# Designing a nanobody against an Acetobacter DUF4422 domain-containing protein

Target, the DUF4422 domain-containing protein (possibly one domain of it): MSLKIYVAGHKKFSPPFDATYVPIIGGMSGYEEKGEVTDFIGDDTGDNISHLNNIFCELTVQYWIWKNDHTSDYVGLNHYRRFFQKKENGTNLFYKYIEGVKVVCEGNEIAAGDDFDFSNVDMIVPVKHHAEPVLQQYARFHVLEDMFLISEQIKKIQPDYVSACDFYFNHCNYFHHTNMIVAKKELFDEYSSWLFSLLMPLAEDKFFVNYDKLQMRVMGFLSERLLSVWILKNRKNLAIEERSYVQIKEL

Starting nanobody, numbered sequentially along the chain: QVQLQESGGGLVQAGGSLRLSCATSTHLSSRYNVAWFRQAPGKEREFVAVLYLQVDFTDYANSVKNRFTISRDNAKNTVYLQMNSLKPEDTAVYYCAAVSTRKYAGSVESYDNWGQGTQVTVSS

Structure prediction before any mutation:
Amino acid sequence: MSLKIYVAGHKKFSPPFDATYVPIIGGMSGYEEKGEVTDFIGDDTGDNISHLNNIFCELTVQYWIWKNDHTSDYVGLNHYRRFFQKKENGTNLFYKYIEGVKVVCEGNEIAAGDDFDFSNVDMIVPVKHHAEPVLQQYARFHVLEDMFLISEQIKKIQPDYVSACDFYFNHCNYFHHTNMIVAKKELFDEYSSWLFSLLMPLAEDKFFVNYDKLQMRVMGFLSERLLSVWILKNRKNLAIEERSYVQIKEL
Amino acid sequence: QVQLQESGGGLVQAGGSLRLSCATSTHLSSRYNVAWFRQAPGKEREFVAVLYLQVDFTDYANSVKNRFTISRDNAKNTVYLQMNSLKPEDTAVYYCAAVSTRKYAGSVESYDNWGQGTQVTVSS
Repeated sequence: MSLKIYVAGHKKFSPPFDATYVPIIGGMSGYEEKGEVTDFIGDDTGDNISHLNNIFCELTVQYWIWKNDHTSDYVGLNHYRRFFQKKENGTNLFYKYIEGVKVVCEGNEIAAGDDFDFSNVDMIVPVKHHAEPVLQQYARFHVLEDMFLISEQIKKIQPDYVSACDFYFNHCNYFHHTNMIVAKKELFDEYSSWLFSLLMPLAEDKFFVNYDKLQMRVMGFLSERLLSVWILKNRKNLAIEERSYVQIKEL
Repeated sequence: QVQLQESGGGLVQAGGSLRLSCATSTHLSSRYNVAWFRQAPGKEREFVAVLYLQVDFTDYANSVKNRFTISRDNAKNTVYLQMNSLKPEDTAVYYCAAVSTRKYAGSVESYDNWGQGTQVTVSS
């Protein structure tokens, strides 16, 4: 039983010391000075969308995993500064020894490969990030019209999700932050196929061509909300675990 | 293309209230959002409040939240800023601005359509 968690970065970084974590550079095809990132594999091989990283962000790595990892039983996608925490018996407690004394720590220990148990779980996603109502939260940070565009896209291409999308937009005050997932490969592929069926045609409309540099990352922003819609529709048929994650400050 | 005109500024005592008006030269379509910004002497223009016309959502800077209310009267093509519990630090020129719904409404750089401004002075 094999697990690979791909860690998407845009520059050289230090991945966790665990062979489960596989560093990968998103948007590798667009780098003019590849010497800054030469030690890691890129998302620019095989069937890829590496050239779209400026609007898709880490989703170009998600696409690459979907199309090109055919050997792993389980796969994951993490950001290079965000990692799922070790799961404990309902707590984030762990022990370490300081000068020979066992100390109980409340902590942000990064999960090792062994901490991902799929015997009763199909997919692991981040805990909900609770905020304002979904549309108002999006409008505060992004271009509100993006959410209306994706709603229309769902009606057109994924009509079975319209009820879940309407419920999410009208009744929810959270999203699954960071675009992190660890799942059975077949399920990761099913989710990715669904996600890109919506986002690829929308990207071809080029509605974002006049956005500033931050807002041009729109596909990444939408994906964080689309994951929540997908979970709402599918949670009755899947064992989905929400797990805490840590954010590492860049040093 | 869109003409915006502020009115209602003036001198007011601390703790008092004032209502600003922003009249438009034409009906703003659901393709625009309207915001208030302010600029104190020697400082940059700062966001105060926004009204998302398509969905009737409002949002506010933390410094004015629960004291200021943005609203509209569609029949008069007018957006209002009700300012309560005014403080000396609210002293500024207040600007009304409009932005396309295809731009981020929280950034001053997004706004292409500005009024001339109205002075608000809050005395201690």

All structures and outcomes here are computational predictions, untested by experiment.

## 1. Y52->M and Y104->H

Q: Binder Y52, in CDR2, packs against target A139 and L144 and hydrogen-bonds to the A139 backbone. Y104, in CDR3, contacts target R140, F141, H142 and Q215 and hydrogen-bonds to the R140 backbone. Suppose someone swaps in Y52->M and Y104->H. Would that upgrade predicted binding?

A: No, it is a large downgrade from the parent (the best design so far). The mutant has no reliable docking position. Both hydroxyl-bearing rings go at once, so neither substitution can be singled out.

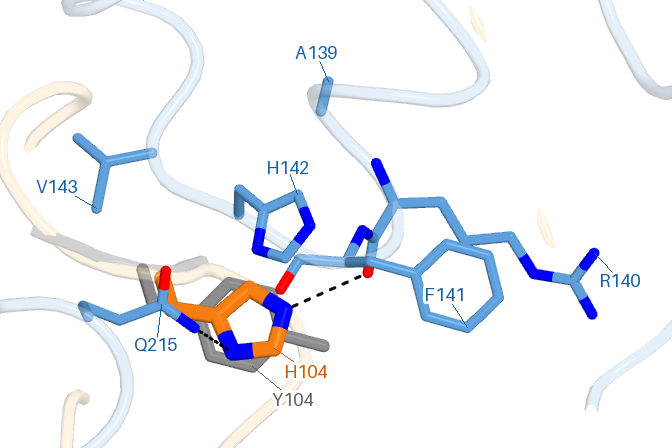
Y104->H near target R140, F141, H142 and Q215, with the old side chain gray, the new one orange and target residues blue. Dashes in these pictures mark polar contacts in a single prediction; the text follows the consensus of the predictions, so the two can differ.

## 2. Q54->H and K103->L

Q: Binder Q54 (CDR2) rests on target F148, while K103 (CDR3) grazes target V143. What do Q54->H and K103->L do to predicted binding?

A: Very little, and the parent stays. H54 still rests on F148 and L103 only brushes V143 and N210, so the pair seems to add little.

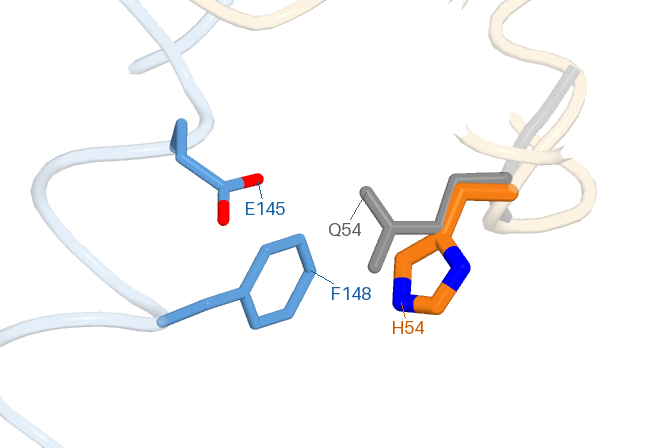
Q54->H beside target E145 and F148.

## 3. F57->I and Y104->R

Q: Binder F57 (CDR2) lies against target L135 and Q136, and Y104 against the R140 to H142 stretch. Good or bad for predicted binding: F57->I with Y104->R?

A: Very bad. No dependable complex emerges. A flexible, charged arginine may be a poor stand-in for tyrosine beside target R140, though this mutant cannot separate the two substitutions.

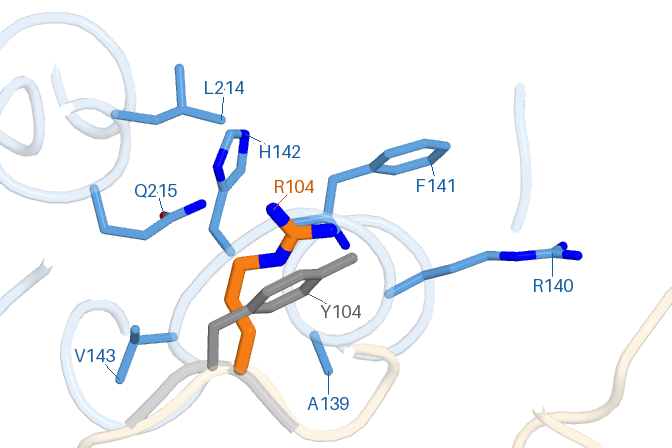
Y104->R near target R140, F141, H142 and Q215.

## 4. Y52->T

Q: Binder Y52 covers target A139 and L144. Would Y52->T alone be an upgrade for modelled binding?

A: No, a severe downgrade, with placement on the target now uncertain. Threonine has a hydroxyl but is probably too short to cover this nonpolar patch.

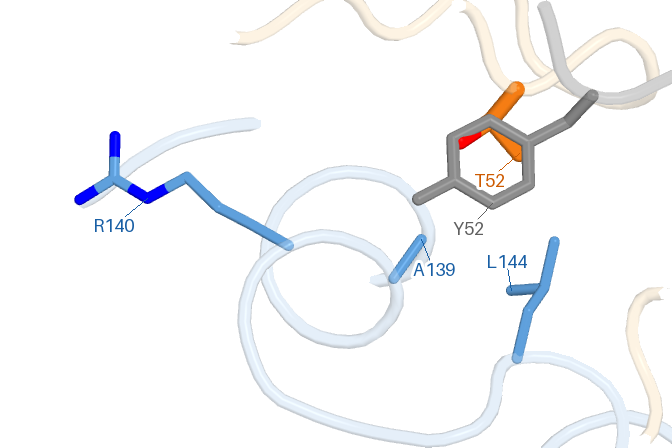
Y52->T near target A139, R140 and L144.

## 5. Y52->D

Q: Binder Y52 also donates a hydrogen bond to the target's A139 backbone. What consequence does Y52->D have for predicted binding?

A: It becomes far weaker, again without a trustworthy pose. Aspartate likely gives up the packing while bringing a charge to a greasy surface.

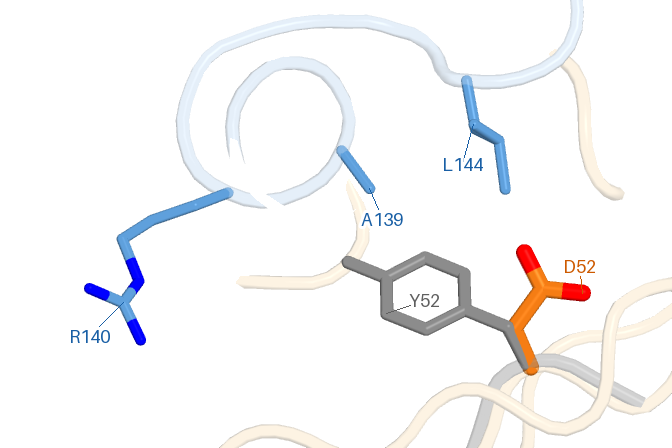
Y52->D, laid onto the parent's pose, near target A139, R140 and L144.

## 6. R31->K

Q: Binder R31, in CDR1, has no lasting contact with the target. Good or bad for computed binding: R31->K?

A: Neither, so the parent stays. K31 makes no stable contact either, and keeping the charge at such a position presumably changes little.

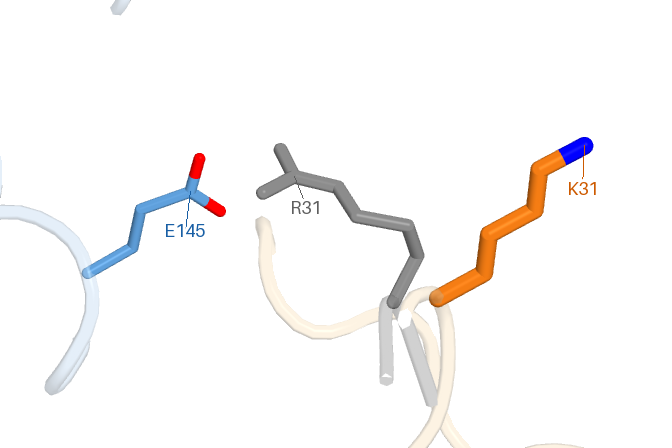
R31->K with target E145.

## 7. F57->I

Q: Binder F57 packs against L135 and Q136 in a target helix. Suppose F57->I is made on its own. Is that a predicted upgrade?

A: Yes, and this mutant becomes the parent. I57 keeps both partners, perhaps fitting the helix more snugly than a flat ring does. This points to Y104->R as the problem in mutant 3.

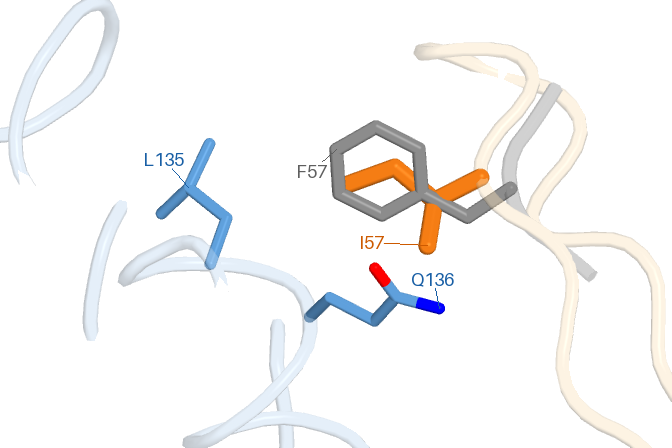
F57->I beside target L135 and Q136.

## 8. K103->G

Q: Binder K103 only skims target V143. How does K103->G affect expected binding?

A: It becomes much weaker. G103 still skims V143, so the contacts do not explain the loss. Glycine may loosen the loop that positions neighbouring Y104.

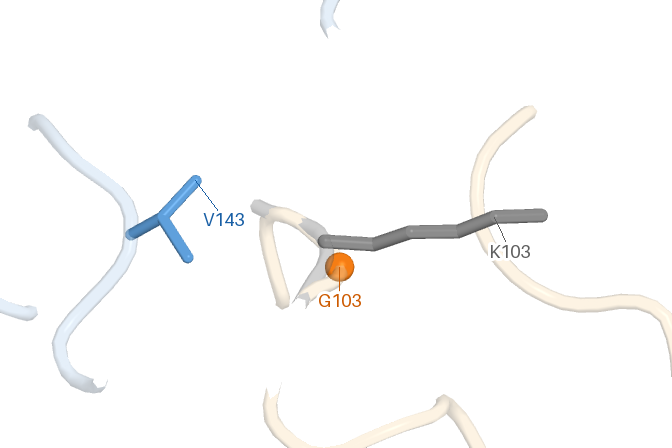
K103->G beside target V143.

## 9. T101->I and K103->Q

Q: In the binder's CDR3, T101 lightly touches target V143 and E145, and K103 lightly touches V143. Good or bad for predicted binding: T101->I with K103->Q?

A: Good, and both are carried forward. I101 packs against E145, and Q103 hydrogen-bonds to the target's N210 backbone. Two glancing contacts become definite ones, and either or both could account for the gain.

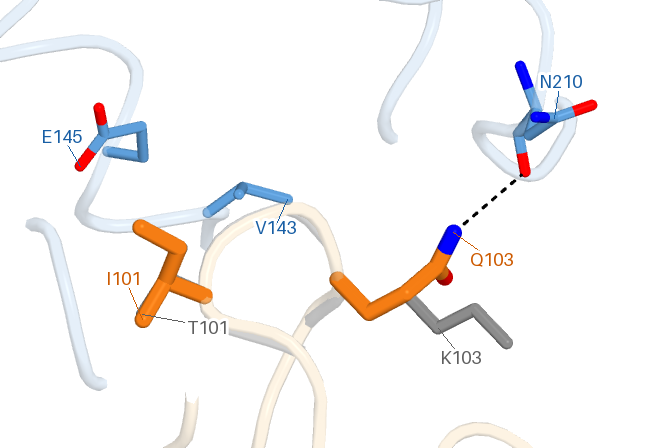
T101->I and K103->Q near target V143, E145 and N210.

## 10. Q54->R and G106->R

Q: In the current parent, Q54 just reaches target E145, and G106 (CDR3) has no persistent target contact. Would Q54->R with G106->R upgrade modelled binding?

A: No, it is more of a wash, and neither is kept. R54 forms a salt bridge with E145 and packs on target F148. However, R106 presses against the like-charged target R140, and binder I57 loses its packing on Q136. Gains and costs may cancel.

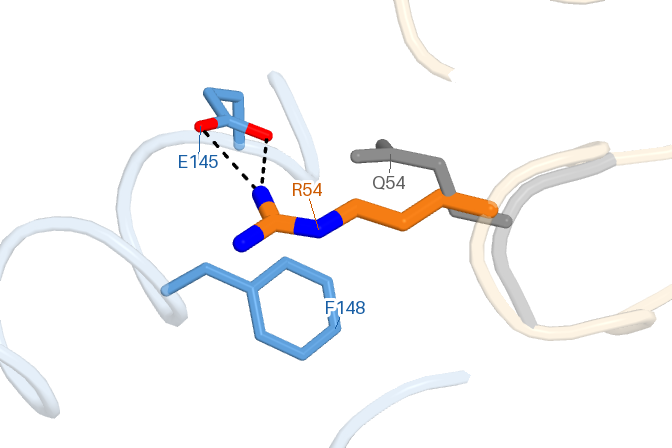
Q54->R beside target E145 and F148.

## 11. I57->V

Q: Binder I57 sits against target L135 and Q136. What does I57->V mean for predicted binding?

A: It becomes far weaker. V57 keeps Q136 but loses L135. Valine is just one carbon smaller, which suggests that reaching this leucine matters greatly.

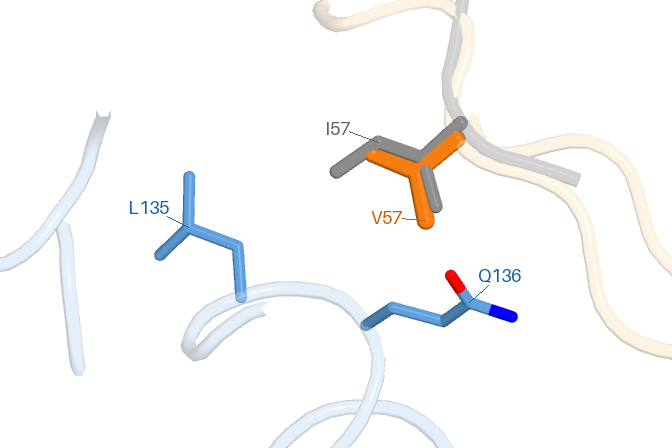
I57->V beside target L135 and Q136.

## 12. Y52->H

Q: Binder Y52 combines packing on target A139 and L144 with its backbone hydrogen bond. Good or bad for computed binding: Y52->H?

A: Bad, though milder than threonine or aspartate. H52 packs on both residues but loses the hydrogen bond. A ring seems to preserve the pose, while this smaller, more polar one may cover the patch less well.

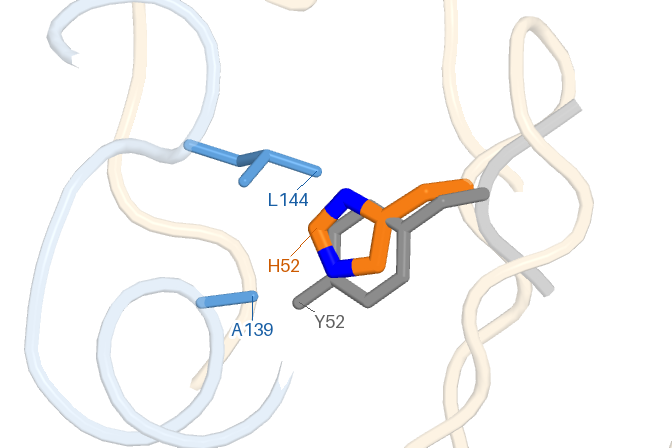
Y52->H beside target A139 and L144.

## 13. I57->V and Y104->I

Q: Binder I57 touches target L135 and Q136, while Y104 touches R140, F141, H142 and Q215. Suppose someone swaps in I57->V and Y104->I. Is predicted binding upgraded?

A: No, it is sharply downgraded, with no credible docking position. V57 alone was costly but still docked, so losing tyrosine's ring and hydroxyl probably adds to the damage.

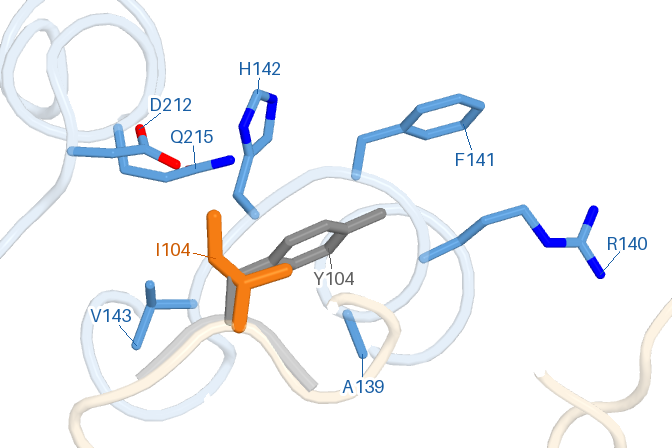
Y104->I, laid onto the parent's pose, near target R140, F141, H142 and Q215.

## 14. Y52->W and Q54->R

Q: Binder Y52 packs on target A139 and L144 and hydrogen-bonds to A139, while Q54 grazes target E145. What consequence do Y52->W and Q54->R have for predicted binding?

A: It becomes stronger, and both are kept. W52 retains the packing without the hydrogen bond, so a broad ring may matter more than that bond. R54 again pairs with E145 and packs on F148. Neither is tested alone, so the credit belongs to the pair.

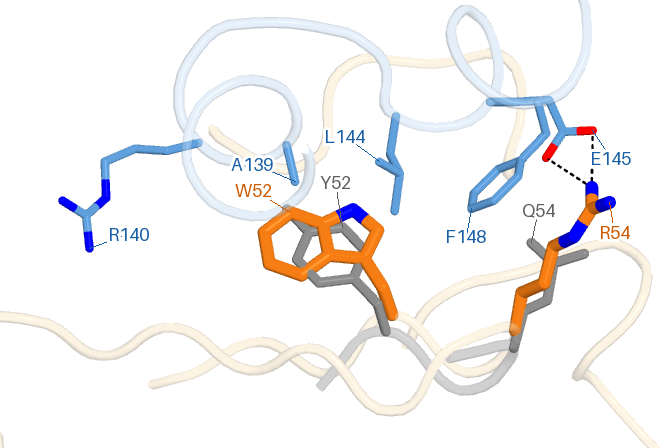
Y52->W and Q54->R near target A139, R140, L144, E145 and F148.

## What the target wants

Mutant 14 is the best design overall, carrying Y52->W, Q54->R, F57->I, T101->I and K103->Q. It is predicted to bind far better than the starting nanobody, with a confidently modelled interface.

Final sequence: QVQLQESGGGLVQAGGSLRLSCATSTHLSSRYNVAWFRQAPGKEREFVAVLWLRVDITDYANSVKNRFTISRDNAKNTVYLQMNSLKPEDTAVYYCAAVSIRQYAGSVESYDNWGQGTQVTVSS

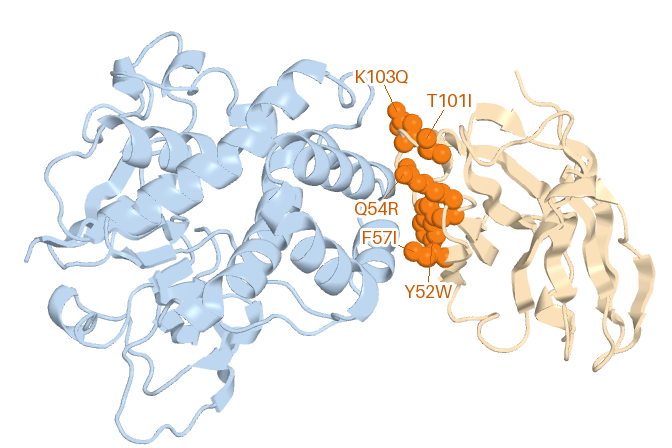
The final complex, with the target pale blue, the binder pale orange and side chains that differ from the start as orange spheres.

In the binder's CDR2, the predictions favor a large aromatic ring at 52 over target A139 and L144, and isoleucine at 57, long enough to reach L135. Arginine at 54 suits the acidic E145 and nearby F148. Unchanged binder residues contribute too: V55 packs on F148, the T58 backbone hydrogen-bonds to Q136, and D59 forms a salt bridge with R140.

In CDR3, they favor keeping Y104 against target R140, F141, H142 and Q215, since every mutant replacing it loses its pose, though always alongside another substitution. They also favor the pairing of nonpolar I101 against E145 with Q103, whose amide can bond to the N210 backbone. Between them, binder R102 packs on target E145 and L149.

The predictions argue against small or charged residues at 52, valine at 57 and glycine at 103. More tentatively, they discourage extra positive charge near target R140, which already has the binder's framework K65 close by.